# Minibinder variants against translation initiation factor IF2-alpha

The target is translation initiation factor IF2-alpha from Gammaproteobacteria.

Target sequence: MIEAESLDLRYYSVIYNLIDEVKAAMSGMLSPELKQQIIGLAEVRDVFKSPKFGAIAGCMVTEGVVKRHNPIRVLRDNVVIYEGELESLRRFKDDVNEVRNGMECGIGVKNYNDVRTGDVIEVFEIIEIQRTIA

Starting binder: SSLADLGGEERESARDMLLFDAWYFAFALKKRGRDAALEFALSILEDYAEDDADEALEEVLKEYRRDFDVERARRVLEEAKEEYRRRRAARQ

Modelled complex:
């Protein structure tokens, strides 16, 4: 018999603790889940063509960090139009491995020369998340 | 050195990189101000003739005049030329 306020709170806590314990035990039996996590955004402000390097996107990193070796997406009007890798990442004249938010950079996108002003280059990483039972 | 001294494909590649460097300078001026932009302008002048830098900046400003303060960008590049000349004279 559950009384209105006091018993409801006590049963609620016990039940949730038990559910959490069962979920934790079952989660330890699940294989890991792979998720994509966005780590940086760069807005394309201009595009420069180079015979040696192809199309170079002049960008501003607006959030997080752009990393040379992480996978990327190109978004146009909030639609993913390309997914791939960077060919190059540079600050001014220097090839670099990362560029933080608030900094300008030049980005070459591997096998993609249709980058345009207004595009967003979305940098992500693949992370392992332990699966849980909802 | 002058872009006029380079041959076909090498000149085009160097010119495209100079255009990117000029854009970087102008955008840095807009976002971070004079002192940051001056450092980039000085670096451009280490690699390119003053006339080539001027031409590249004017091409960038012509393309994107609504995005940049044209007179400020010109002024900061001229300040960089004066500082660059002073530094070269002091090294001699």
């Amino acid at each position: 018999m559950i009384e209105a306020e006091s018993l409801d709170l006590r049963y609620y806590s016990v039940i949730y603790n038990l559910i959490d314990e069962v979920k934790a035990a079952m989660s330890g039996m699940l294989s890991p889940e792979l998720k994509q996590q966005i780590i940086g955004l760069a807005e394309v402000r201009d595009v420069f063509k180079s015979p040696k390097f192809g199309a170079i996107a002049g960008c501003m990193v607006t959030e997080g960090v752009v990393k040379r070796h992480n996978p990327i997406r190109v978004l146009r009007d909030n639609v993913v139009i390309y997914e791939g890798e960077l060919e190059s990442l540079r600050r001014f004249k220097d090839d670099v491995n990362e560029v933080r938010n608030g900094m300008e950079c030049g980005i070459g996108v591997k096998n993609y020369n249709d980058v345009r002003t207004g595009d967003v280059i979305e940098v992500f990483e693949i992370i392992e998340i332990q699966r849980t039972i909802a | 050195s002058s872009l006029a001294d380079l041959g076909g494909e090498e000149r085009e590649s160097a010119r495209d990189m100079l255009l990117f460097d000029a854009w970087y300078f102008a955008f840095a001026l807009k976002k971070r101000g004079r002192d940051a932009a001056l450092e980039f302008a000085l670096s451009i002048l280490e690699d390119y003739a003053e006339d080539d830098a001027d031409e590249a900046l004017e091409e960038v400003l012509k393309e994107y005049r609504r995005d940049f303060d044209v007179e400020r960008a010109r002024r900061v590049l001229e300040e960089a030329k004066e500082e660059y000349r002073r530094r070269r004279a002091a090294r001699q």

Every structure and outcome here comes from a computational prediction, and none is a laboratory measurement.

1. What does glutamine in place of Asp16 do on the first helix of the starting binder, which has no reliably predicted position on the target? It comes out far ahead in the prediction and becomes the current lead. Gln16 hydrogen-bonds to the backbone of target Lys49 and rests against Lys49 and Phe53. Its extra length probably lets it reach a backbone that aspartate cannot.

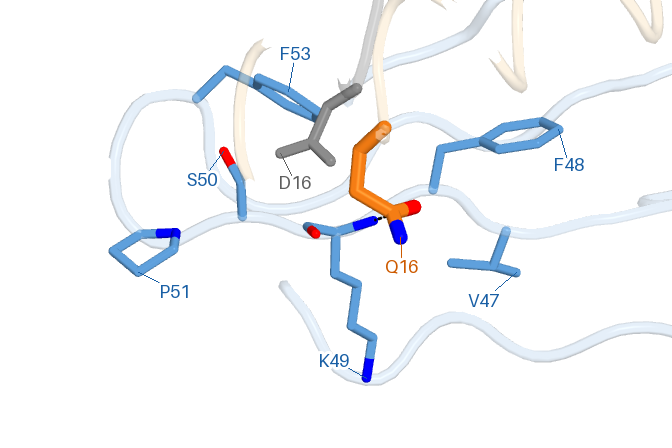
Glutamine (orange) in place of binder Asp16 (gray), with target residues including Phe48, Lys49 and Phe53 in blue. Dashes in these pictures mark polar contacts in a single prediction; only those that persist from model to model count as bonds in the text.

2. Binder Trp23, on the first helix, lies against target Arg45, Phe48, Gly58, Cys59 and Glu104; how does tyrosine fare in its place? It scores far below the current lead, and the binder can no longer be placed with confidence. A single ring may cover too little of the surface that tryptophan spans.

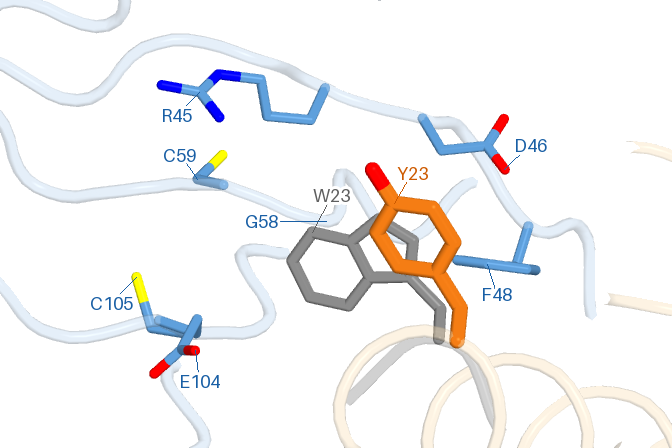
Tyrosine in place of binder Trp23, with target Arg45, Phe48, Gly58 and Glu104.

3. What follows from threonine in place of Ala28, a first-helix residue that just grazes target Glu104? The replacement is predicted to be neutral and is not kept. Thr28 finds no lasting partner, although binder Gln16 gains contact with target Phe48. Position 28 seems too peripheral to matter much.

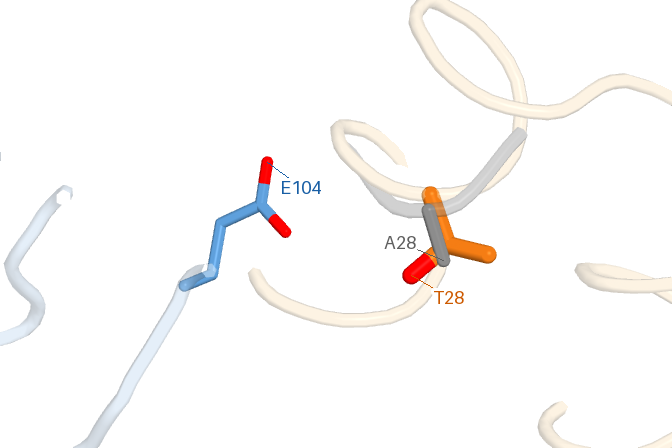
Threonine in place of binder Ala28, with target Glu104.

4. Tyr64, in a binder loop, hydrogen-bonds to the backbone of target Arg45 and to Asp46, which it also leans on; what if alanine takes its place? The variant scores about level, and tyrosine stays. Ala64 loses these contacts, while binder Phe27 settles against target Arg45 and Met60, perhaps compensating.

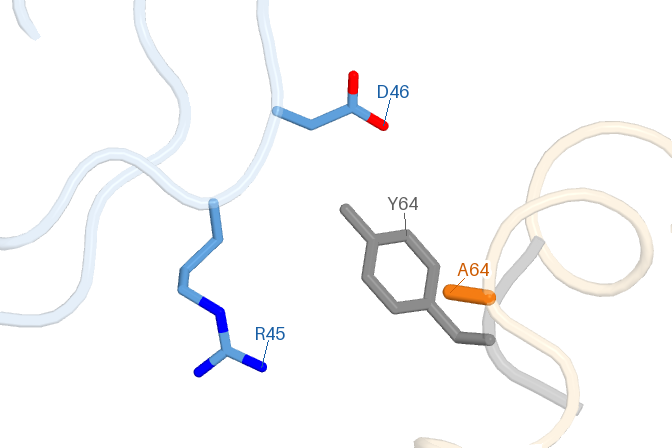
Alanine in place of binder Tyr64, with target Arg45 and Asp46.

5. How does histidine in place of Trp23 suit the target patch around Phe48, Gly58 and Cys59? It is predicted to be severely damaging, leaving no dependable model of the complex. Histidine offers a ring nitrogen as tryptophan does, but like tyrosine it is smaller, again suggesting that breadth matters.

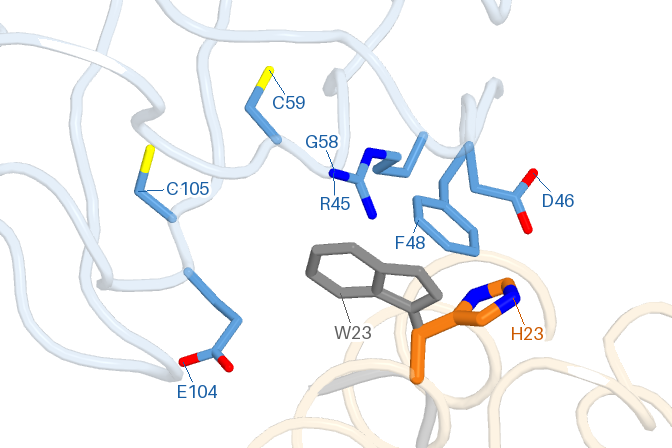
Histidine in place of binder Trp23, overlaid on the earlier design's pose, with target Phe48, Gly58 and Cys59.

6. On the binder's second helix, Phe40 touches target Phe92; what does tryptophan do in its place? The prediction hardly moves, so the current lead stands. Trp40 meets the same target ring, and its added bulk apparently offers little. Elsewhere, binder Glu63 no longer sits near the similarly charged target Asp46.

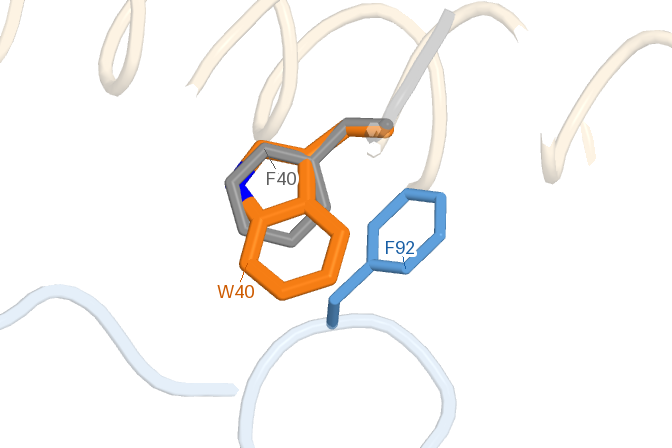
Tryptophan in place of binder Phe40, with target Phe92.

7. What comes of phenylalanine in place of Asp21, a first-helix residue that touches target Phe92 and forms a salt bridge with Lys93? It is predicted to be tolerated, but is not adopted. Phe21 lies against both target residues, so nonpolar contact may offset the lost charge pair. Binder Glu63 again parts from target Asp46.

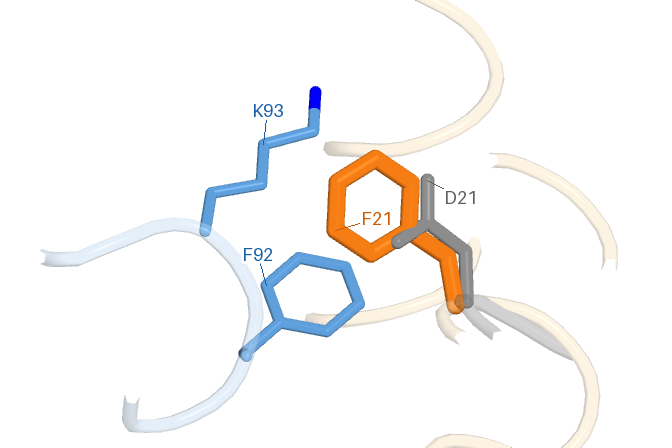
Phenylalanine in place of binder Asp21, with target Phe92 and Lys93.

8. Phe20, on the binder's first helix, nestles among target Phe48, Ile56, Arg90, Phe92, Cys105 and Gly106; how does isoleucine compare? It comes out far behind in the prediction, with no trustworthy placement of the binder. Though also hydrophobic, the shorter, branched side chain probably cannot fill this pocket as a flat ring does.

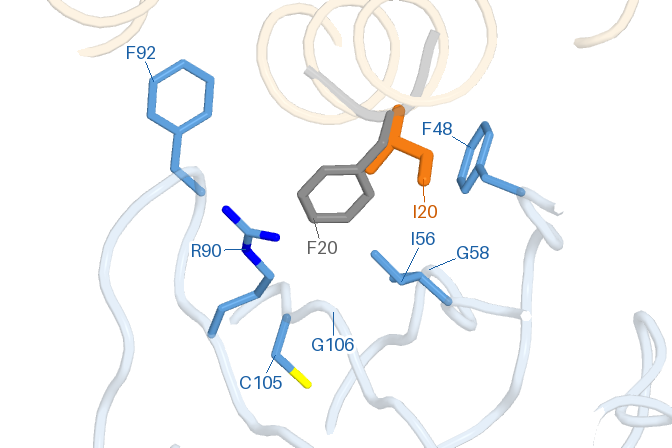
Isoleucine in place of binder Phe20, overlaid on the earlier design's pose, with target Phe48, Ile56 and Phe92.

9. What happens with alanine in place of Lys31, which reaches from the first helix to target Met60? The result is a predicted tie, and lysine remains. Ala31 only brushes target Glu104, and binder Glu63 is no longer close to target Asp46. The Met60 contact appears dispensable.

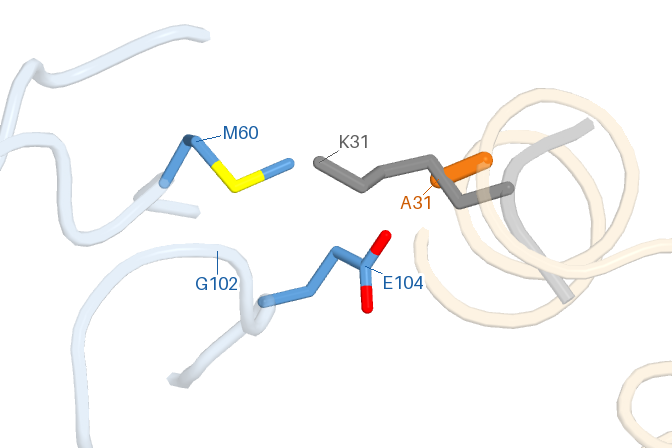
Alanine in place of binder Lys31, with target Met60, Gly102 and Glu104.

10. Binder Phe40 touches target Phe92, and Glu63 on the binder's third helix lies near target Asp46; what about leucine in place of Phe40 together with lysine in place of Glu63? The pair scores above the current lead, and both are carried forward. Leu40 keeps the Phe92 contact, while Lys63 forms a salt bridge with Asp46. Turning repulsion into attraction is a plausible reason, but this step isolates neither replacement.

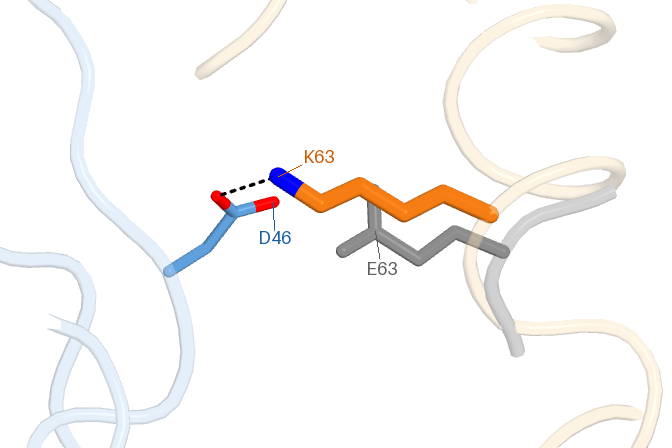
Lysine in place of binder Glu63, with target Asp46.

11. How does leucine in place of Asp21 fare, given the aspartate's contact with target Phe92 and salt bridge to Lys93? It is predicted to be neutral and is set aside. Leu21 touches both, binder Ser43 gains hydrogen bonds to target Lys93, and binder Gln16 meets target Ser50. As with phenylalanine, other contacts may stand in for the salt bridge.

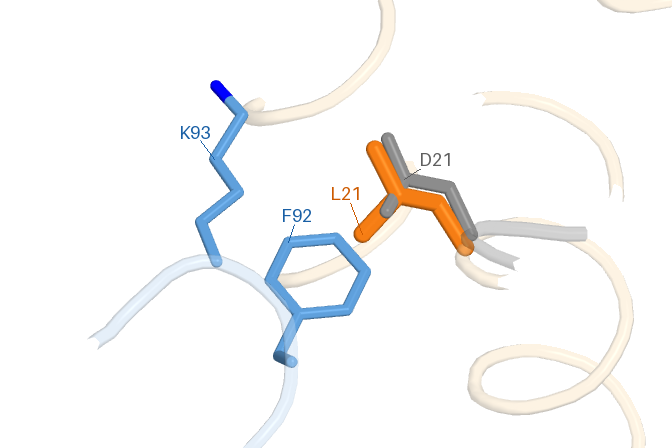
Leucine in place of binder Asp21, with target Phe92 and Lys93.

12. Binder Gln16 touches target Phe48, Lys49 and Phe53, and binder Lys31 touches target Met60; what if glutamate and asparagine, respectively, take their places? The variant scores alongside the current lead, and neither replacement is kept. Glu16 loses the Phe48 contact but preserves the hydrogen bond to the Lys49 backbone, while Asn31 hydrogen-bonds to target Glu104. Since glutamate is acceptable in this pairing, the original aspartate's difficulty is more likely length than charge.

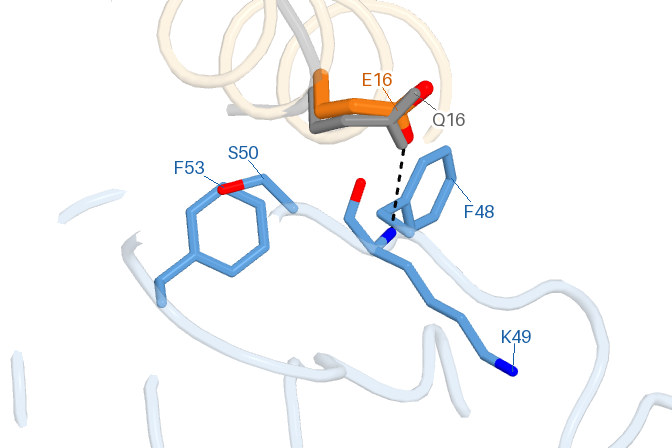
Glutamate in place of binder Gln16, with target Phe48, Lys49, Ser50 and Phe53.

13. What is the effect of arginine in place of Tyr64, the loop residue hydrogen-bonded to target Arg45 and Asp46? Little changes in the prediction, and tyrosine is retained. Arg64 merely skims target Arg45, Asp46 and Thr117, while binder Phe27 gains contact with Arg45. Together with the alanine variant, this suggests that the tyrosine's hydrogen bonds are optional.

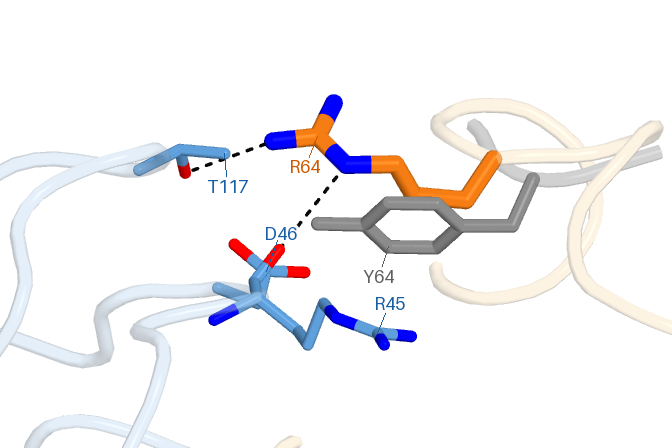
Arginine in place of binder Tyr64, with target Arg45, Asp46 and Thr117.

14. Where does histidine in place of Lys31, beside target Met60, leave the design? It scores about even with the current lead, which stays. His31 holds the Met60 contact and adds a hydrogen bond to target Glu104. Such a bond may gain little if water can satisfy the same groups.

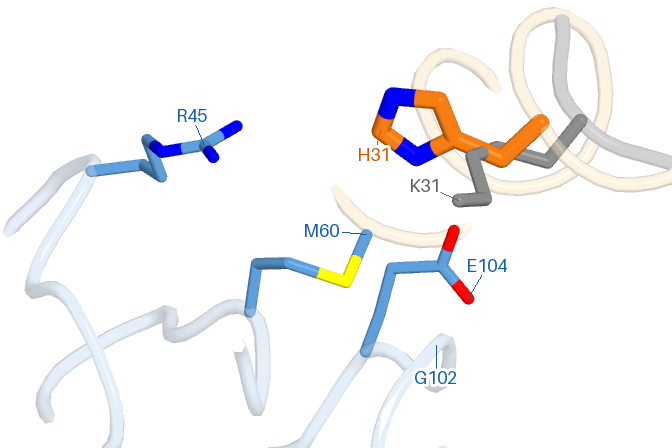
Histidine in place of binder Lys31, with target Met60 and Glu104.

15. Binder Trp23 covers target Arg45, Asp46, Phe48, Gly58, Cys59 and Glu104, while binder Lys63 pairs with Asp46; what of tyrosine in place of Trp23 plus asparagine in place of Lys63? The combination is predicted to be strongly deleterious. Tyr23 hydrogen-bonds to the backbone of target Gly58 but loses Cys59 and Glu104. Asn63 makes no stable contact, and binder Arg32 approaches the likewise positive target Arg91. Step 2 suggests that tyrosine could explain much of the drop, though the lost salt bridge may contribute.

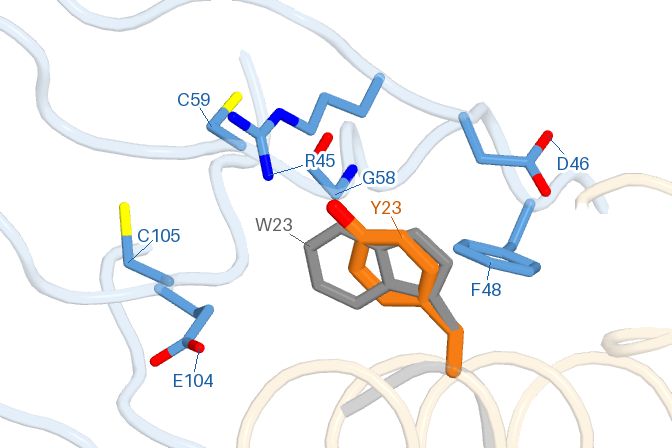
Tyrosine in place of binder Trp23, with target Phe48, Gly58, Cys59 and Glu104.

16. How does tryptophan do in place of Gln16, which contacts target Phe48, Lys49 and Phe53? It comes out behind in the prediction and is dropped. Trp16 still bonds to the Lys49 backbone, but trades target Phe53 for Ser50. Binder Glu12 now meets target Pro51, binder Ser13 swaps packing against target Lys52 for a bond to its backbone, and binder Phe20 loses target Ile56. The bulky ring seems to disturb its neighbors' fit.

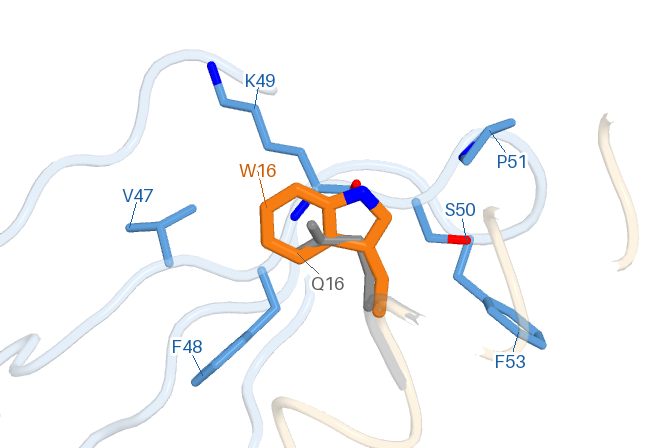
Tryptophan in place of binder Gln16, with target Phe48, Lys49, Ser50 and Phe53.

17. Ser13, on the binder's first helix, hydrogen-bonds to target Ser50 and touches Lys52 and Phe53; what follows from phenylalanine in its place, with valine in place of the pocket-filling Phe20? This variant scores far below the current lead, and its position on the target becomes uncertain. Valine probably underfills the pocket, as suspected for isoleucine, but the effect of Phe13 cannot be separated out.

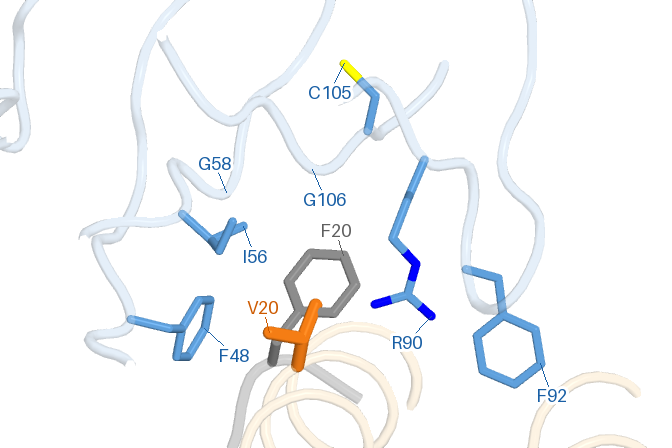
Valine in place of binder Phe20, with target Phe48, Ile56, Arg90 and Phe92.

18. What does asparagine do in place of Phe27, a first-helix residue resting against target Glu104? It is predicted to be beneficial and joins the current lead. Asn27 touches the same glutamate, while binder Phe20 loses contact with target Ile56. A small polar amide may suit a charged neighbor better than a hydrophobic ring does, but the contacts alone do not explain the gain.

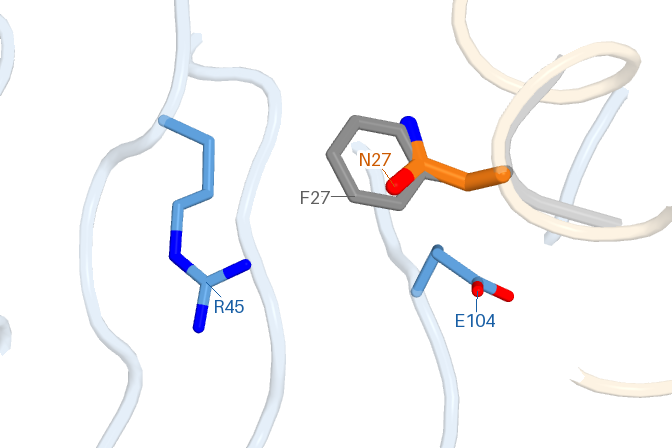
Asparagine in place of binder Phe27, with target Arg45 and Glu104.

The best design overall carries Gln16, Asn27, Leu40 and Lys63. It scores far above the starting binder, and its interface is predicted with confidence.

Final binder: SSLADLGGEERESARQMLLFDAWYFANALKKRGRDAALELALSILEDYAEDDADEALEEVLKKYRRDFDVERARRVLEEAKEEYRRRRAARQ

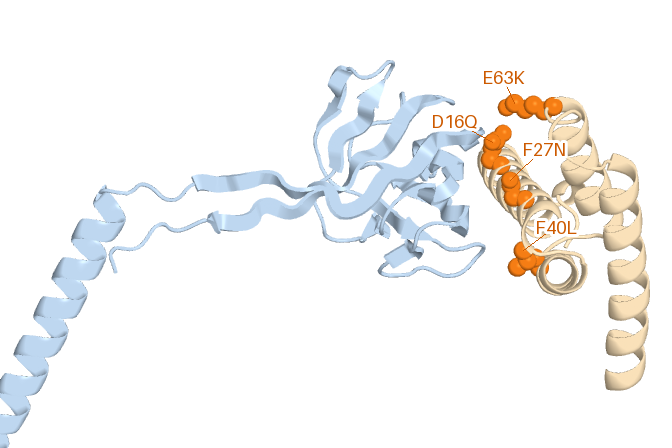
The final complex, with the target in pale blue, the binder in pale orange and side chains that differ from the start as orange spheres.

Against this target, the predictions favor an interface carried by the binder's first helix. They call for phenylalanine at position 20, among target Phe48, Arg90 and Phe92, and tryptophan at 23, across target Phe48, Gly58 and Cys59. Position 16 does best with a slender polar side chain long enough to reach the backbone of target Lys49. Asparagine is preferred to phenylalanine at 27, beside target Glu104, and lysine at 63, facing target Asp46, is favored in combination with leucine at 40.

Binder positions 21, 28, 31 and 64 accept the replacements tried without clear gain or loss. The choices to avoid, as far as the predictions go, are smaller rings at 23, branched aliphatic side chains at 20, and either a short aspartate or a bulky tryptophan at 16.